Scientist: The target is the transcription elongation factor Spt5 from the TACK group of archaea, possibly just one domain of it: MEMSPYFAVRTTAGQEKSTALLIHARCISKSLPIKAIISPDEVRGFIFIEADSLHLVEQAVIGIKHVKGWVPGKVNPDEIETFLIPKSPLEGLNIGDIVEIISGPFRGMKGKVTRIDHSKEEVTLELLEAAYTLPITVHGDSIKKIVK

The starting binder is an antibody Fv: VH: QVQLLESGGKLVKPGGSLRLSCAASGFTFSKYGMIWIRQAPGKGLEWISYINRRGTKTIYADSLMGRFTISRDNAKNSLYLQMNSLRTEDTAVYYCARGHLLGLVLGGGGGPFDHWGQGTLVTVSS VL: DIVMTQSPLSLPVTPGEPASISCRSSQSLQYSPGIYALEWYLQKPGQSPQLLIYLADDRASGVPDRFSGSGSGTDFTLKISRVEAEDAGVYYCMQSRQKTRTFGGGTKVEIK

Modelled complex:
């Protein structure tokens, strides 16, 4: 599927959502045909606007509080695809981490990560609460990392 | 937690070849551009090469004169640097680094390098 | 290639005092108004480098607010408002305006 053009807009870090709301309100008020505004968590201080041209983006953002600038030209489609890739449930997970099982027959139990299979999005755990070592393999969606 | 671990550094003679590896974990490797940087003993940092997330675009420092090849294997979460025709001035600690996703929208070449490995020492000496 | 020039080469600082490091580029690092492709890295003794500042004035995740970056065009500054012992090391600026990256020569900050 061919994607519409995106343009990057620099904002004050931490103000991405408030800035997006202001831009959205202006677009409604002035009937500017902006198609989408994306605020990826991975890229603080930037938002991405889907529009047919840079001139539309400029109209949408110029003078808006917290806008610090915009990048001329379209964002490379390969780069936009990166922001559309779903966050892996294994992201931030390392061998040795302690996790809680949140679904399935072992729900509520805690385990230590012993193996990570990124291609299958699976994790092998050694259950901490079992009377003996019990290795189990679950999908990454079935666990959450325990914050210490 | 992002982890990058270089390996393969050793003593080699001038004119030799060596392949360095960088094992990545704790993040979705295929979302990020990757970089090699080196630091000669007692000297500053020198950017060497960049490879985009898909492995379809590479950029090299002019000083390499075509002697080095960057590559990646996304199924193995691994980054590589093939070094040929090694010279004594290639003696350095070699770091792999992860490009910040912001680099995808600003100028190419991987952007800010937000995580670095511990480095692996390559010594080129007769 | 864009040449990056840092000053001073060495900077002894008493703990609790401010520090300022200069970086100049041979060409403008401006992408567009308000967007400057300049990064700062710190290499502590015996460690690999770590990102401190990107886009001239944005702090990387986990970097204390005593670190601040400023500048535009060809002249950039890293400031540490109150130096701590853990801030010792070599500070490098890097331009990211071109596809081929170049680093400054480094500024060694020594805590006295």
């Amino acid at each position: 599927m061919e994607m519409s053009p995106y343009f990057a807009v620099r904002t004050t870090a931490g103000q991405e959502k408030s800035t997006a709301l202001l831009i959205h309100a202006r677009c409604i008020s002035k009937s500017l045909p902006i198609k989408a505004i994306i605020s990826p968590d991975e890229v603080r201080g930037f938002i991405f606007i889907e529009a047919d041209s840079l001139h539309l983006v400029e109209q949408a953002v110029i003078g808006i509080k917290h806008v610090k600038g915009w990048v001329p030209g379209k964002v490379n489609p390969d780069e936009i695809e990166t922001f559309l890739i779903p966050k892996s449930p294994l992201e931030g997970l390392n061998i040795g981490d302690i996790v809680e099982i949140i679904s399935g027959p072992f729900r509520g139990m805690k385990g230590k990560v012993t193996r990570i299979d990124h291609s299958k999005e699976e994790v092998t755990l050694e259950l901490l609460e079992a009377a003996y070592t019990l290795p189990i393999t679950v999908h990454g969606d079935s666990i959450k990392k325990i914050v210490k | 937690q992002v982890q990058l671990l270089e390996s393969g550094g050793k003593l080699v003679k001038p004119g030799g070849s060596l392949r360095l590896s960088c094992a990545a974990s704790g993040f979705t490797f295929s979302k990020y551009g990757m970089i090699w940087i080196r630091q000669a003993p007692g000297k500053g940092l020198e950017w060497i090469s960049y490879i985009n997330r898909r492995g379809t675009k590479t950029i090299y420092a002019d000083s390499l004169m075509g002697r080095f090849t960057i590559s990646r294997d996304n199924a193995k979460n691994s980054l590589y640097l093939q070094m040929n025709s090694l010279r004594t001035e290639d003696t350095a600690v070699y770091y792999c680094a992860r490009g910040h996703l912001l680099g995808l929208v600003l100028g190419g070449g991987g952007g800010p390098f937000d995580h670095w490995g511990q480095g692996t020492l390559v010594t080129v000496s007769s | 290639d864009i040449v990056m020039t840092q000053s001073p080469l060495s900077l002894p600082v008493t703990p609790g005092e401010p520090a300022s490091i200069s970086c100049r580029s041979s060409q403008s690092l401006q992408y567009s108004p308000g967007i400057y492709a300049l990064e700062w890295y710190l290499q502590k003794p015996g460690q690999s480098p770590q990102l401190l500042i990107y886009l001239a004035d944005d702090r990387a995740s986990g970097v204390p607010d005593r670190f601040s970056g400023s500048g535009s065009g060809t002249d950039f500054t890293l400031k540490i408002s109150r130096v701590e012992a853990e801030d010792a090391g070599v500070y490098y600026c890097m331009q990211s305006r071109q596809k081929t990256r170049t680093f400054g020569g480094g500024t060694k900050v020594e805590i006295k």

How does it sit?

Colleague: All structures and binding effects here are model predictions, and experiments might show otherwise. Numbering is sequential along each chain; binder residues are marked VH or VL, and the rest are the target's.

The VH CDR-H3 loop lays hydrophobic side chains against target V43, F46, F48 and F83. VH R53 and R54 pair with the acidic helix residues D78 and E81, and VH K31 with E42. VL surrounds target R10 and reaches W70, while VH Q1 and G26 make backbone hydrogen bonds with G92.

Scientist: The first round combines VL I35L and L55T. I35, in CDR-L1, rests on target R10 and W70, and L55, in CDR-L2, on R10 and F46. What happens?

Colleague: Predicted affinity is about unchanged, so the start remains the running best. VL L35 lies against R10 and F46, while the shorter VL T55 makes no steady contact. The new leucine may cover what the threonine gives up.

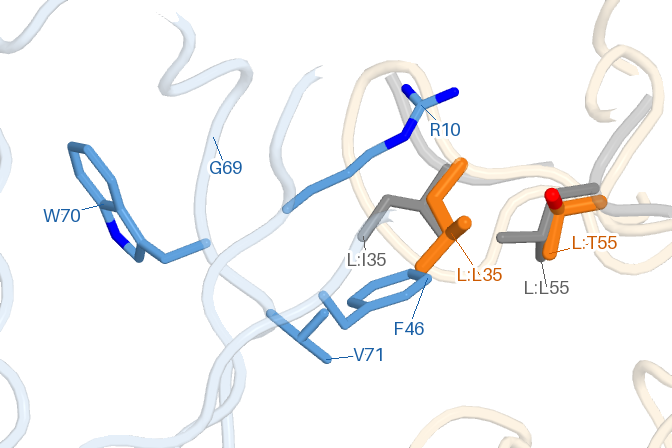
VL I35L and L55T near target R10, F46 and W70, with old side chains gray, new ones orange and target residues blue. In every panel, a dashed line is a polar contact in that particular model; the text follows the consensus of the predictions, so the two can differ.

Scientist: What about VL L55F alone, replacing that leucine against R10 and F46 with a ring?

Colleague: It is computed to be neutral and isn't kept. VL F55 touches F46 and hydrogen-bonds to R10 through its backbone, while VL I35 shifts from W70 to F46. Contacts seem to be traded with no net gain.

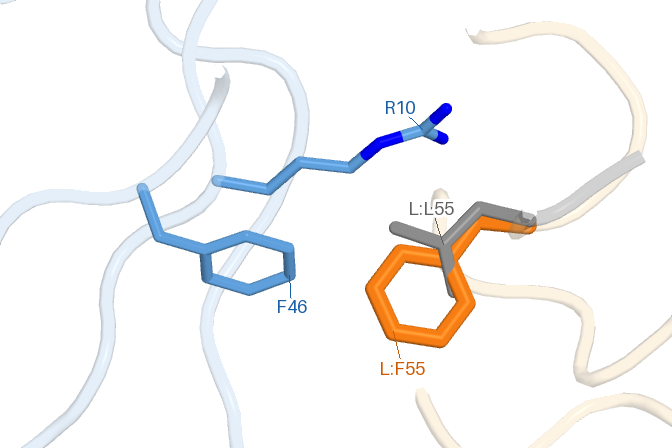
VL L55F beside target R10 and F46.

Scientist: VH L104, in CDR-H3, leans on target E79 and T82. How does L104K fare?

Colleague: By the score it ties with the start, which stays. The lysine forms a salt bridge with E79 and touches F83, but VH R53 loses its hydrogen bond to T82. An exposed charge pair may also barely repay the cost of displacing water.

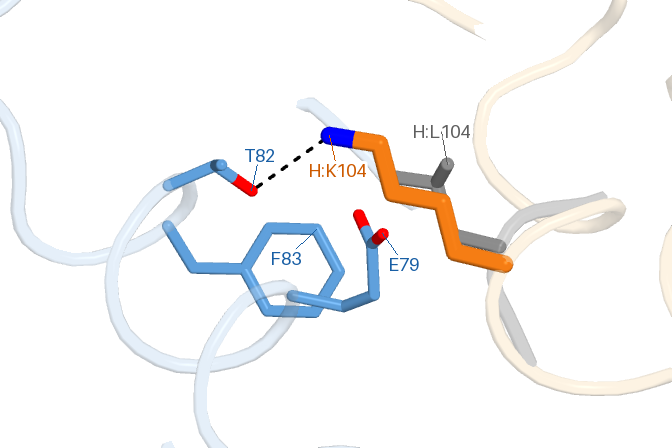
VH L104K with target E79, T82 and F83.

Scientist: Next come VH R54K and L104G together. R54, in CDR-H2, pairs with D78 and E81, and L104 still lies on E79 and T82.

Colleague: Predicted affinity increases, making this the running best. VH K54 keeps both salt bridges, and VH G104 only grazes E79. Removing a greasy side chain from beside an acid, or freeing the loop, could help, but neither mutation can be credited alone.

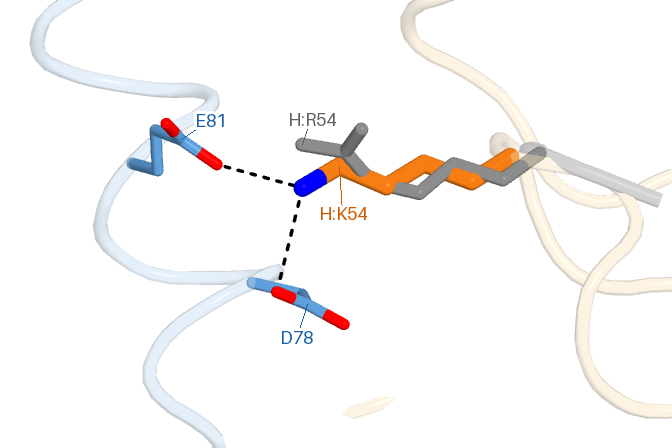
VH R54K with target D78 and E81.

Scientist: VL A37, in CDR-L1, has no steady contact with the target. What does A37L do?

Colleague: It is computed to be favorable and is carried forward. The leucine makes no steady contact either. VL Y31 now reaches V71, but VH R53 loses its bridge to E81, VH L101 leaves F83, and VH V105 leaves V75. Those contacts don't explain the gain; perhaps the leucine supports the loops from within.

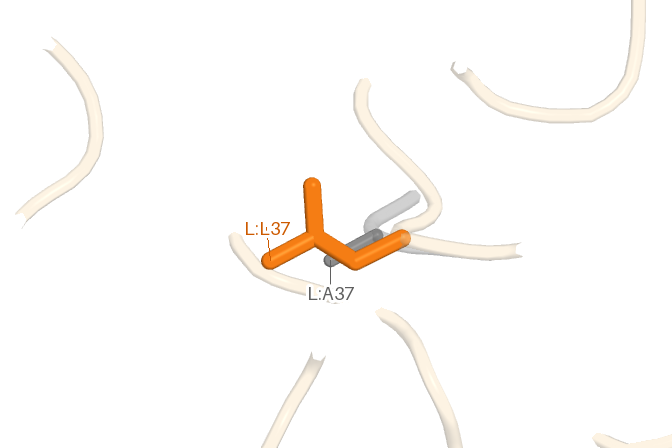
VL A37L, with no target residue close enough to be drawn.

Scientist: VH R53, in CDR-H2, now hydrogen-bonds to the backbone of D78 and lies against T82. What if it becomes serine, R53S?

Colleague: That is inferior by the score, so arginine stays. Serine hardly reaches T82 and loses the bond to D78. This acidic helix probably suits a long, positively charged hydrogen-bond donor.

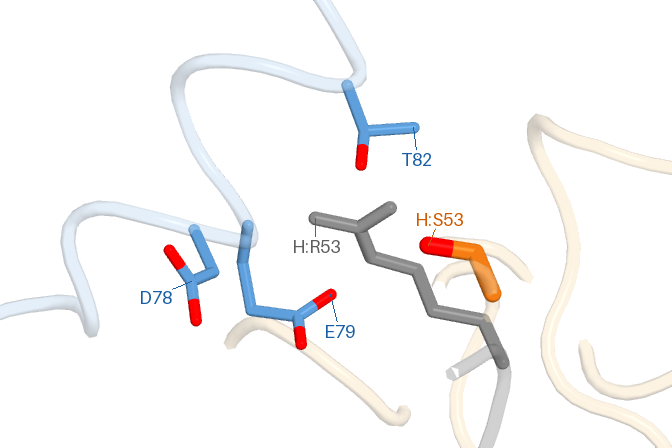
VH R53S near target D78, E79 and T82.

Scientist: Another round pairs VH L101D with VL D57N. The CDR-H3 leucine sits on E42 and V43, and the CDR-L2 aspartate bridges R10 and K68.

Colleague: Predicted affinity decreases sharply, and both are dropped. The binder has no reliable modelled placement, so new contacts can't be read. An acid beside E42 could be repelled, and asparagine lacks the charge to pair with R10 and K68. Either or both could be responsible.

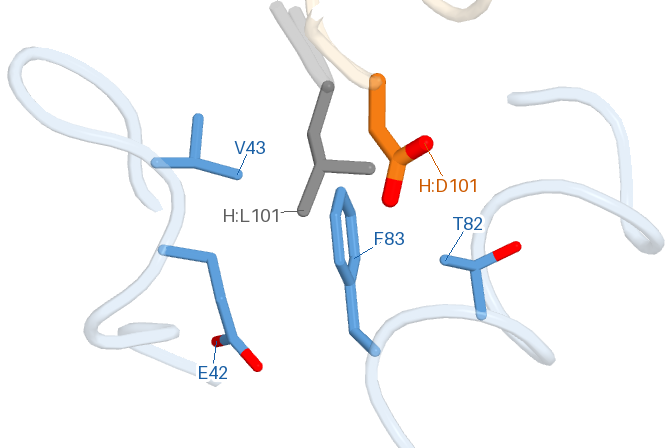
VH L101D with target E42, V43, T82 and F83.

Scientist: And VH S30N with L102I? S30, in CDR-H1, has no steady contact, while L102, in CDR-H3, rests on V43 and F46.

Colleague: The pair is computed to be neutral, and the running best stands. VH N30 makes no steady contact, and VH I102 keeps both partners. That nonpolar patch apparently accepts either branching pattern.

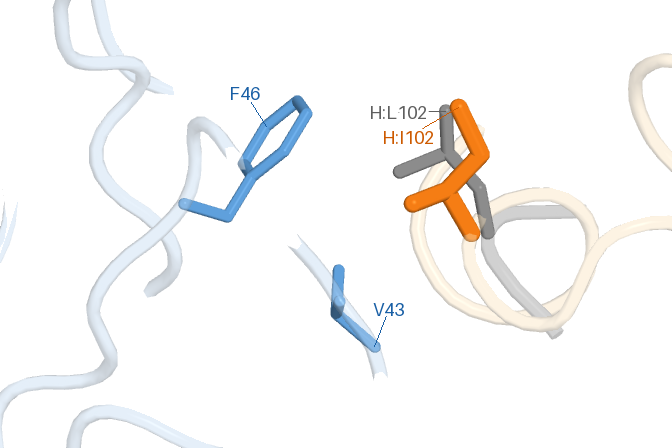
VH L102I against target V43 and F46.

Scientist: VH G33, also in CDR-H1, makes no steady target contact. How about G33A?

Colleague: Predicted affinity holds level, so glycine remains. The added methyl group finds no partner on the target and seems simply to be tolerated.

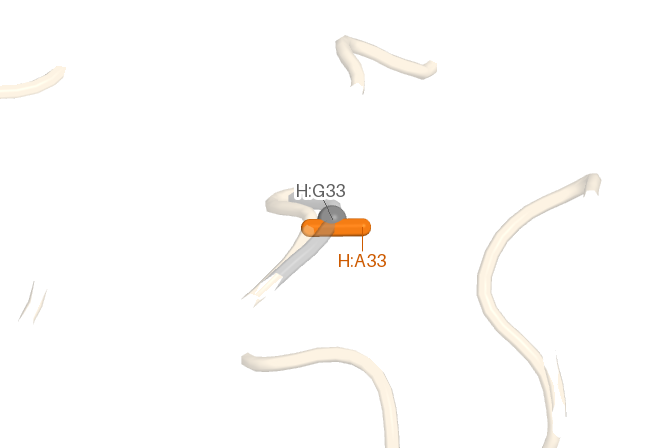
VH G33A, with no target residue within drawing range.

Scientist: Suppose VH L102V shortens the side chain on V43 and F46.

Colleague: It is about even by the score and isn't adopted. Valine still touches both, suggesting that a smaller aliphatic group is enough. Nearby, VL I35 exchanges F46 for W70 and V71.

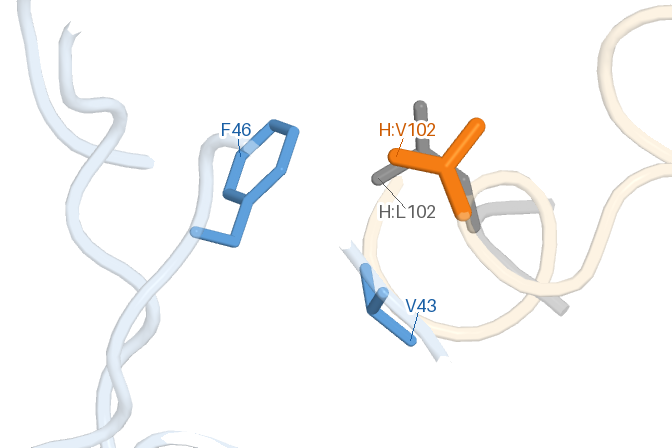
VH L102V against target V43 and F46.

Scientist: And VH L102R, putting arginine where the leucine meets those two residues?

Colleague: That is computed to be strongly unfavorable, and leucine stays. Arginine touches F46 and hydrogen-bonds to the backbone of R44, but loses V43. The backbone bonds from VH Q1 and G26 to G92 also disappear. A long, charged group probably fits this nonpolar patch poorly and shifts the binder.

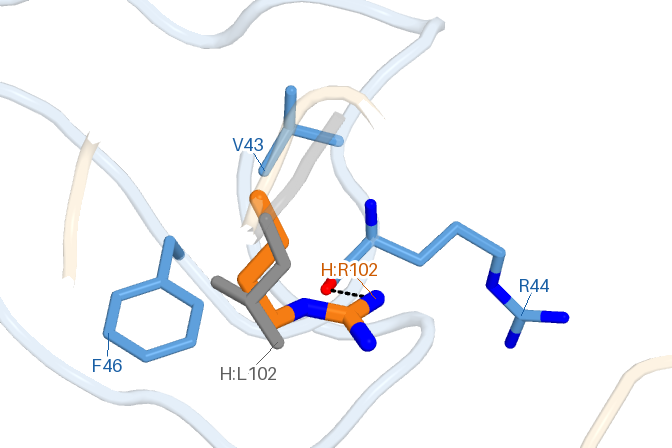
VH L102R with target V43, R44 and F46.

Scientist: VL Y31, in CDR-L1, touches target V71. What comes of Y31L?

Colleague: Predicted affinity increases, and this becomes the running best. Leucine contacts both V71 and P72. Across the interface, VH R53 regains E81, VH L101 regains F83, and VH V105 regains V75. A compact aliphatic side chain may fit this nonpolar loop better than tyrosine, letting VH settle too.

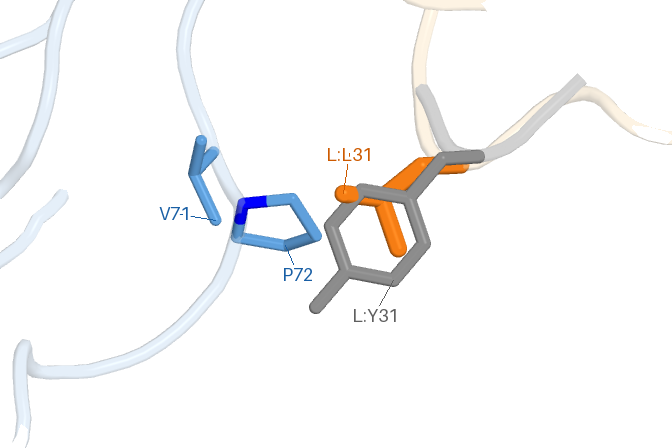
VL Y31L beside target V71 and P72.

Scientist: Now take VH T28I with L102P. T28, in CDR-H1, hydrogen-bonds to E91, and L102 is on V43 and F46.

Colleague: The result is far inferior by the score, so neither is kept. Isoleucine has no hydroxyl and only brushes E91. Proline holds V43 but swaps F46 for E79 and F83, while VH L101 moves from E42 and V43 to F46. Proline may distort CDR-H3, though its effect can't be separated from the lost hydrogen bond.

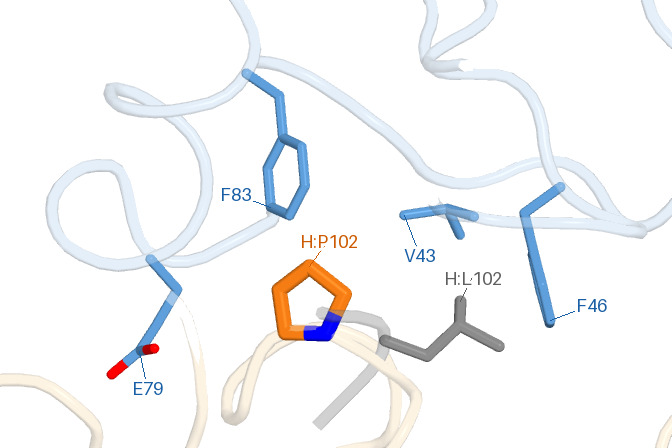
VH L102P with target V43, F46, E79 and F83.

Scientist: What does VH S30N do by itself? The serine still has no steady contact.

Colleague: Predicted affinity hardly moves, and the running best is unchanged. Asparagine just skims I85, so this position seems to contribute little with either residue.

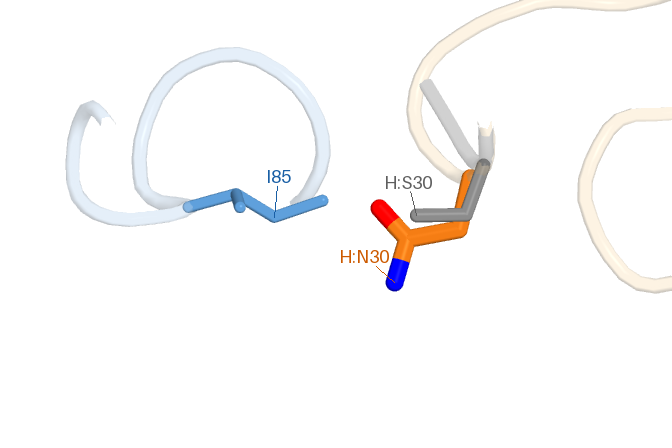
VH S30N near target I85.

Scientist: VL D57 forms salt bridges with R10 and K68. How does the longer acid, D57E, compare?

Colleague: It is computed to be unfavorable, so aspartate stays. Both bridges persist, although VH R53 loses its hydrogen bond to T82. The contacts don't clearly explain the drop; the extra methylene may worsen the geometry or cost more flexibility on binding.

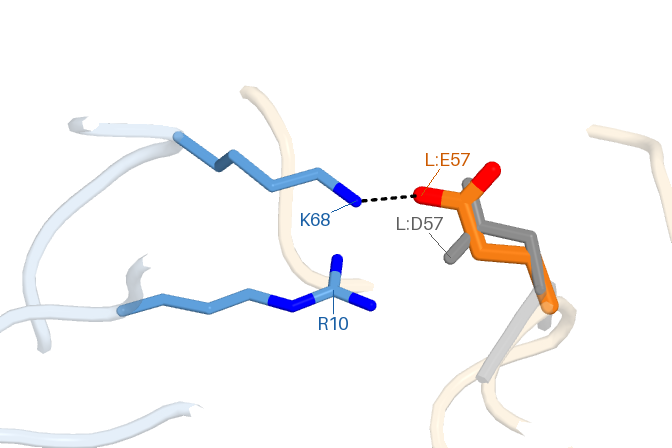
VL D57E with target R10 and K68.

Scientist: Back at VL L55, against R10 and F46, what about L55I?

Colleague: The two are comparable by the score, and leucine is retained. Isoleucine keeps both contacts, consistent with a tolerant position. VH R53 loses its bond to T82 here too, so that loss alone is unlikely to explain the previous round.

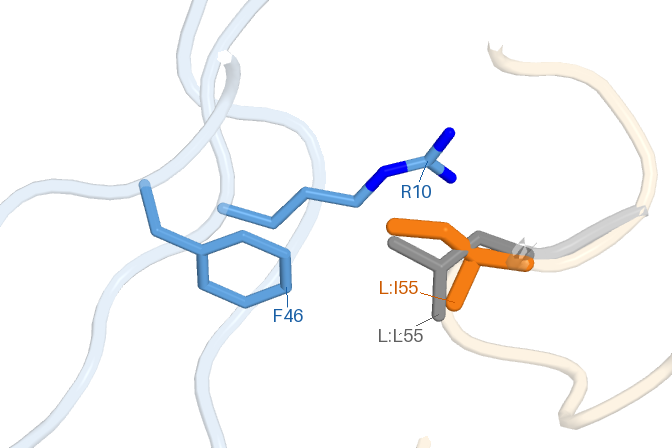
VL L55I against target R10 and F46.

Scientist: VL D58, in CDR-L2, also forms a salt bridge with R10. What does D58N do?

Colleague: Predicted affinity decreases, and the mutation is discarded. Asparagine scarcely touches R10. Since it is nearly the same size as aspartate, the missing charge is the likely cause.

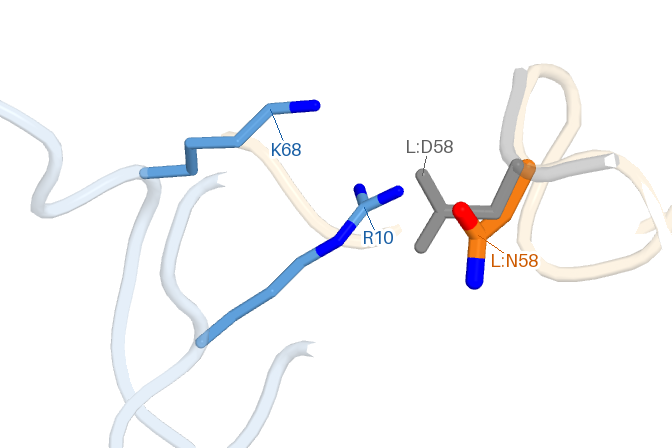
VL D58N near target R10 and K68.

Scientist: Which design is best overall?

Colleague: The one carrying VH R54K and L104G with VL A37L and Y31L. It is far superior to the start by the score, though confidence in its modelled interface is only moderate. Its sequences are: VH: QVQLLESGGKLVKPGGSLRLSCAASGFTFSKYGMIWIRQAPGKGLEWISYINRKGTKTIYADSLMGRFTISRDNAKNSLYLQMNSLRTEDTAVYYCARGHLLGGVLGGGGGPFDHWGQGTLVTVSS VL: DIVMTQSPLSLPVTPGEPASISCRSSQSLQLSPGIYLLEWYLQKPGQSPQLLIYLADDRASGVPDRFSGSGSGTDFTLKISRVEAEDAGVYYCMQSRQKTRTFGGGTKVEIK

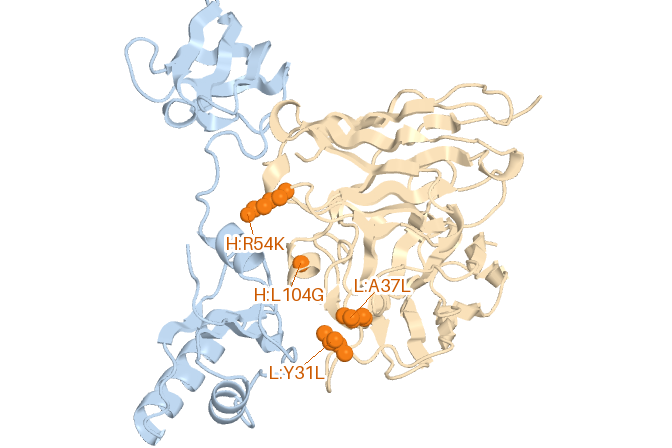
The whole final complex, with the target pale blue, the binder pale orange and side chains that differ from the start as orange spheres.

Scientist: So what does this target want from a binder?

Colleague: The predictions favor a hydrophobic center with matched charges around it. VH L101, L102, V105 and L106 cover target V43, F46, F48, V75 and F83, with leucine, isoleucine or valine all acceptable at VH 102. Leucine at VL 31 suits V71 and P72, and leucine at VL 37 seems to help indirectly.

The acidic helix at D78 and E81 favors arginine at VH 53, with a basic neighbor at VH 54. The basic patch at R10 and K68 favors aspartates at VL 57 and 58. VH 104 needs no side chain, at least alongside VH K54, and VL 55, VH 30 and VH 33 tolerate the changes tried.

The predictions argue against arginine at VH 102, serine at VH 53, lengthening VL D57 or neutralizing VL D58. VH L101D with VL D57N, and VH T28I with L102P, are also best avoided, though the evidence is against them only as pairs.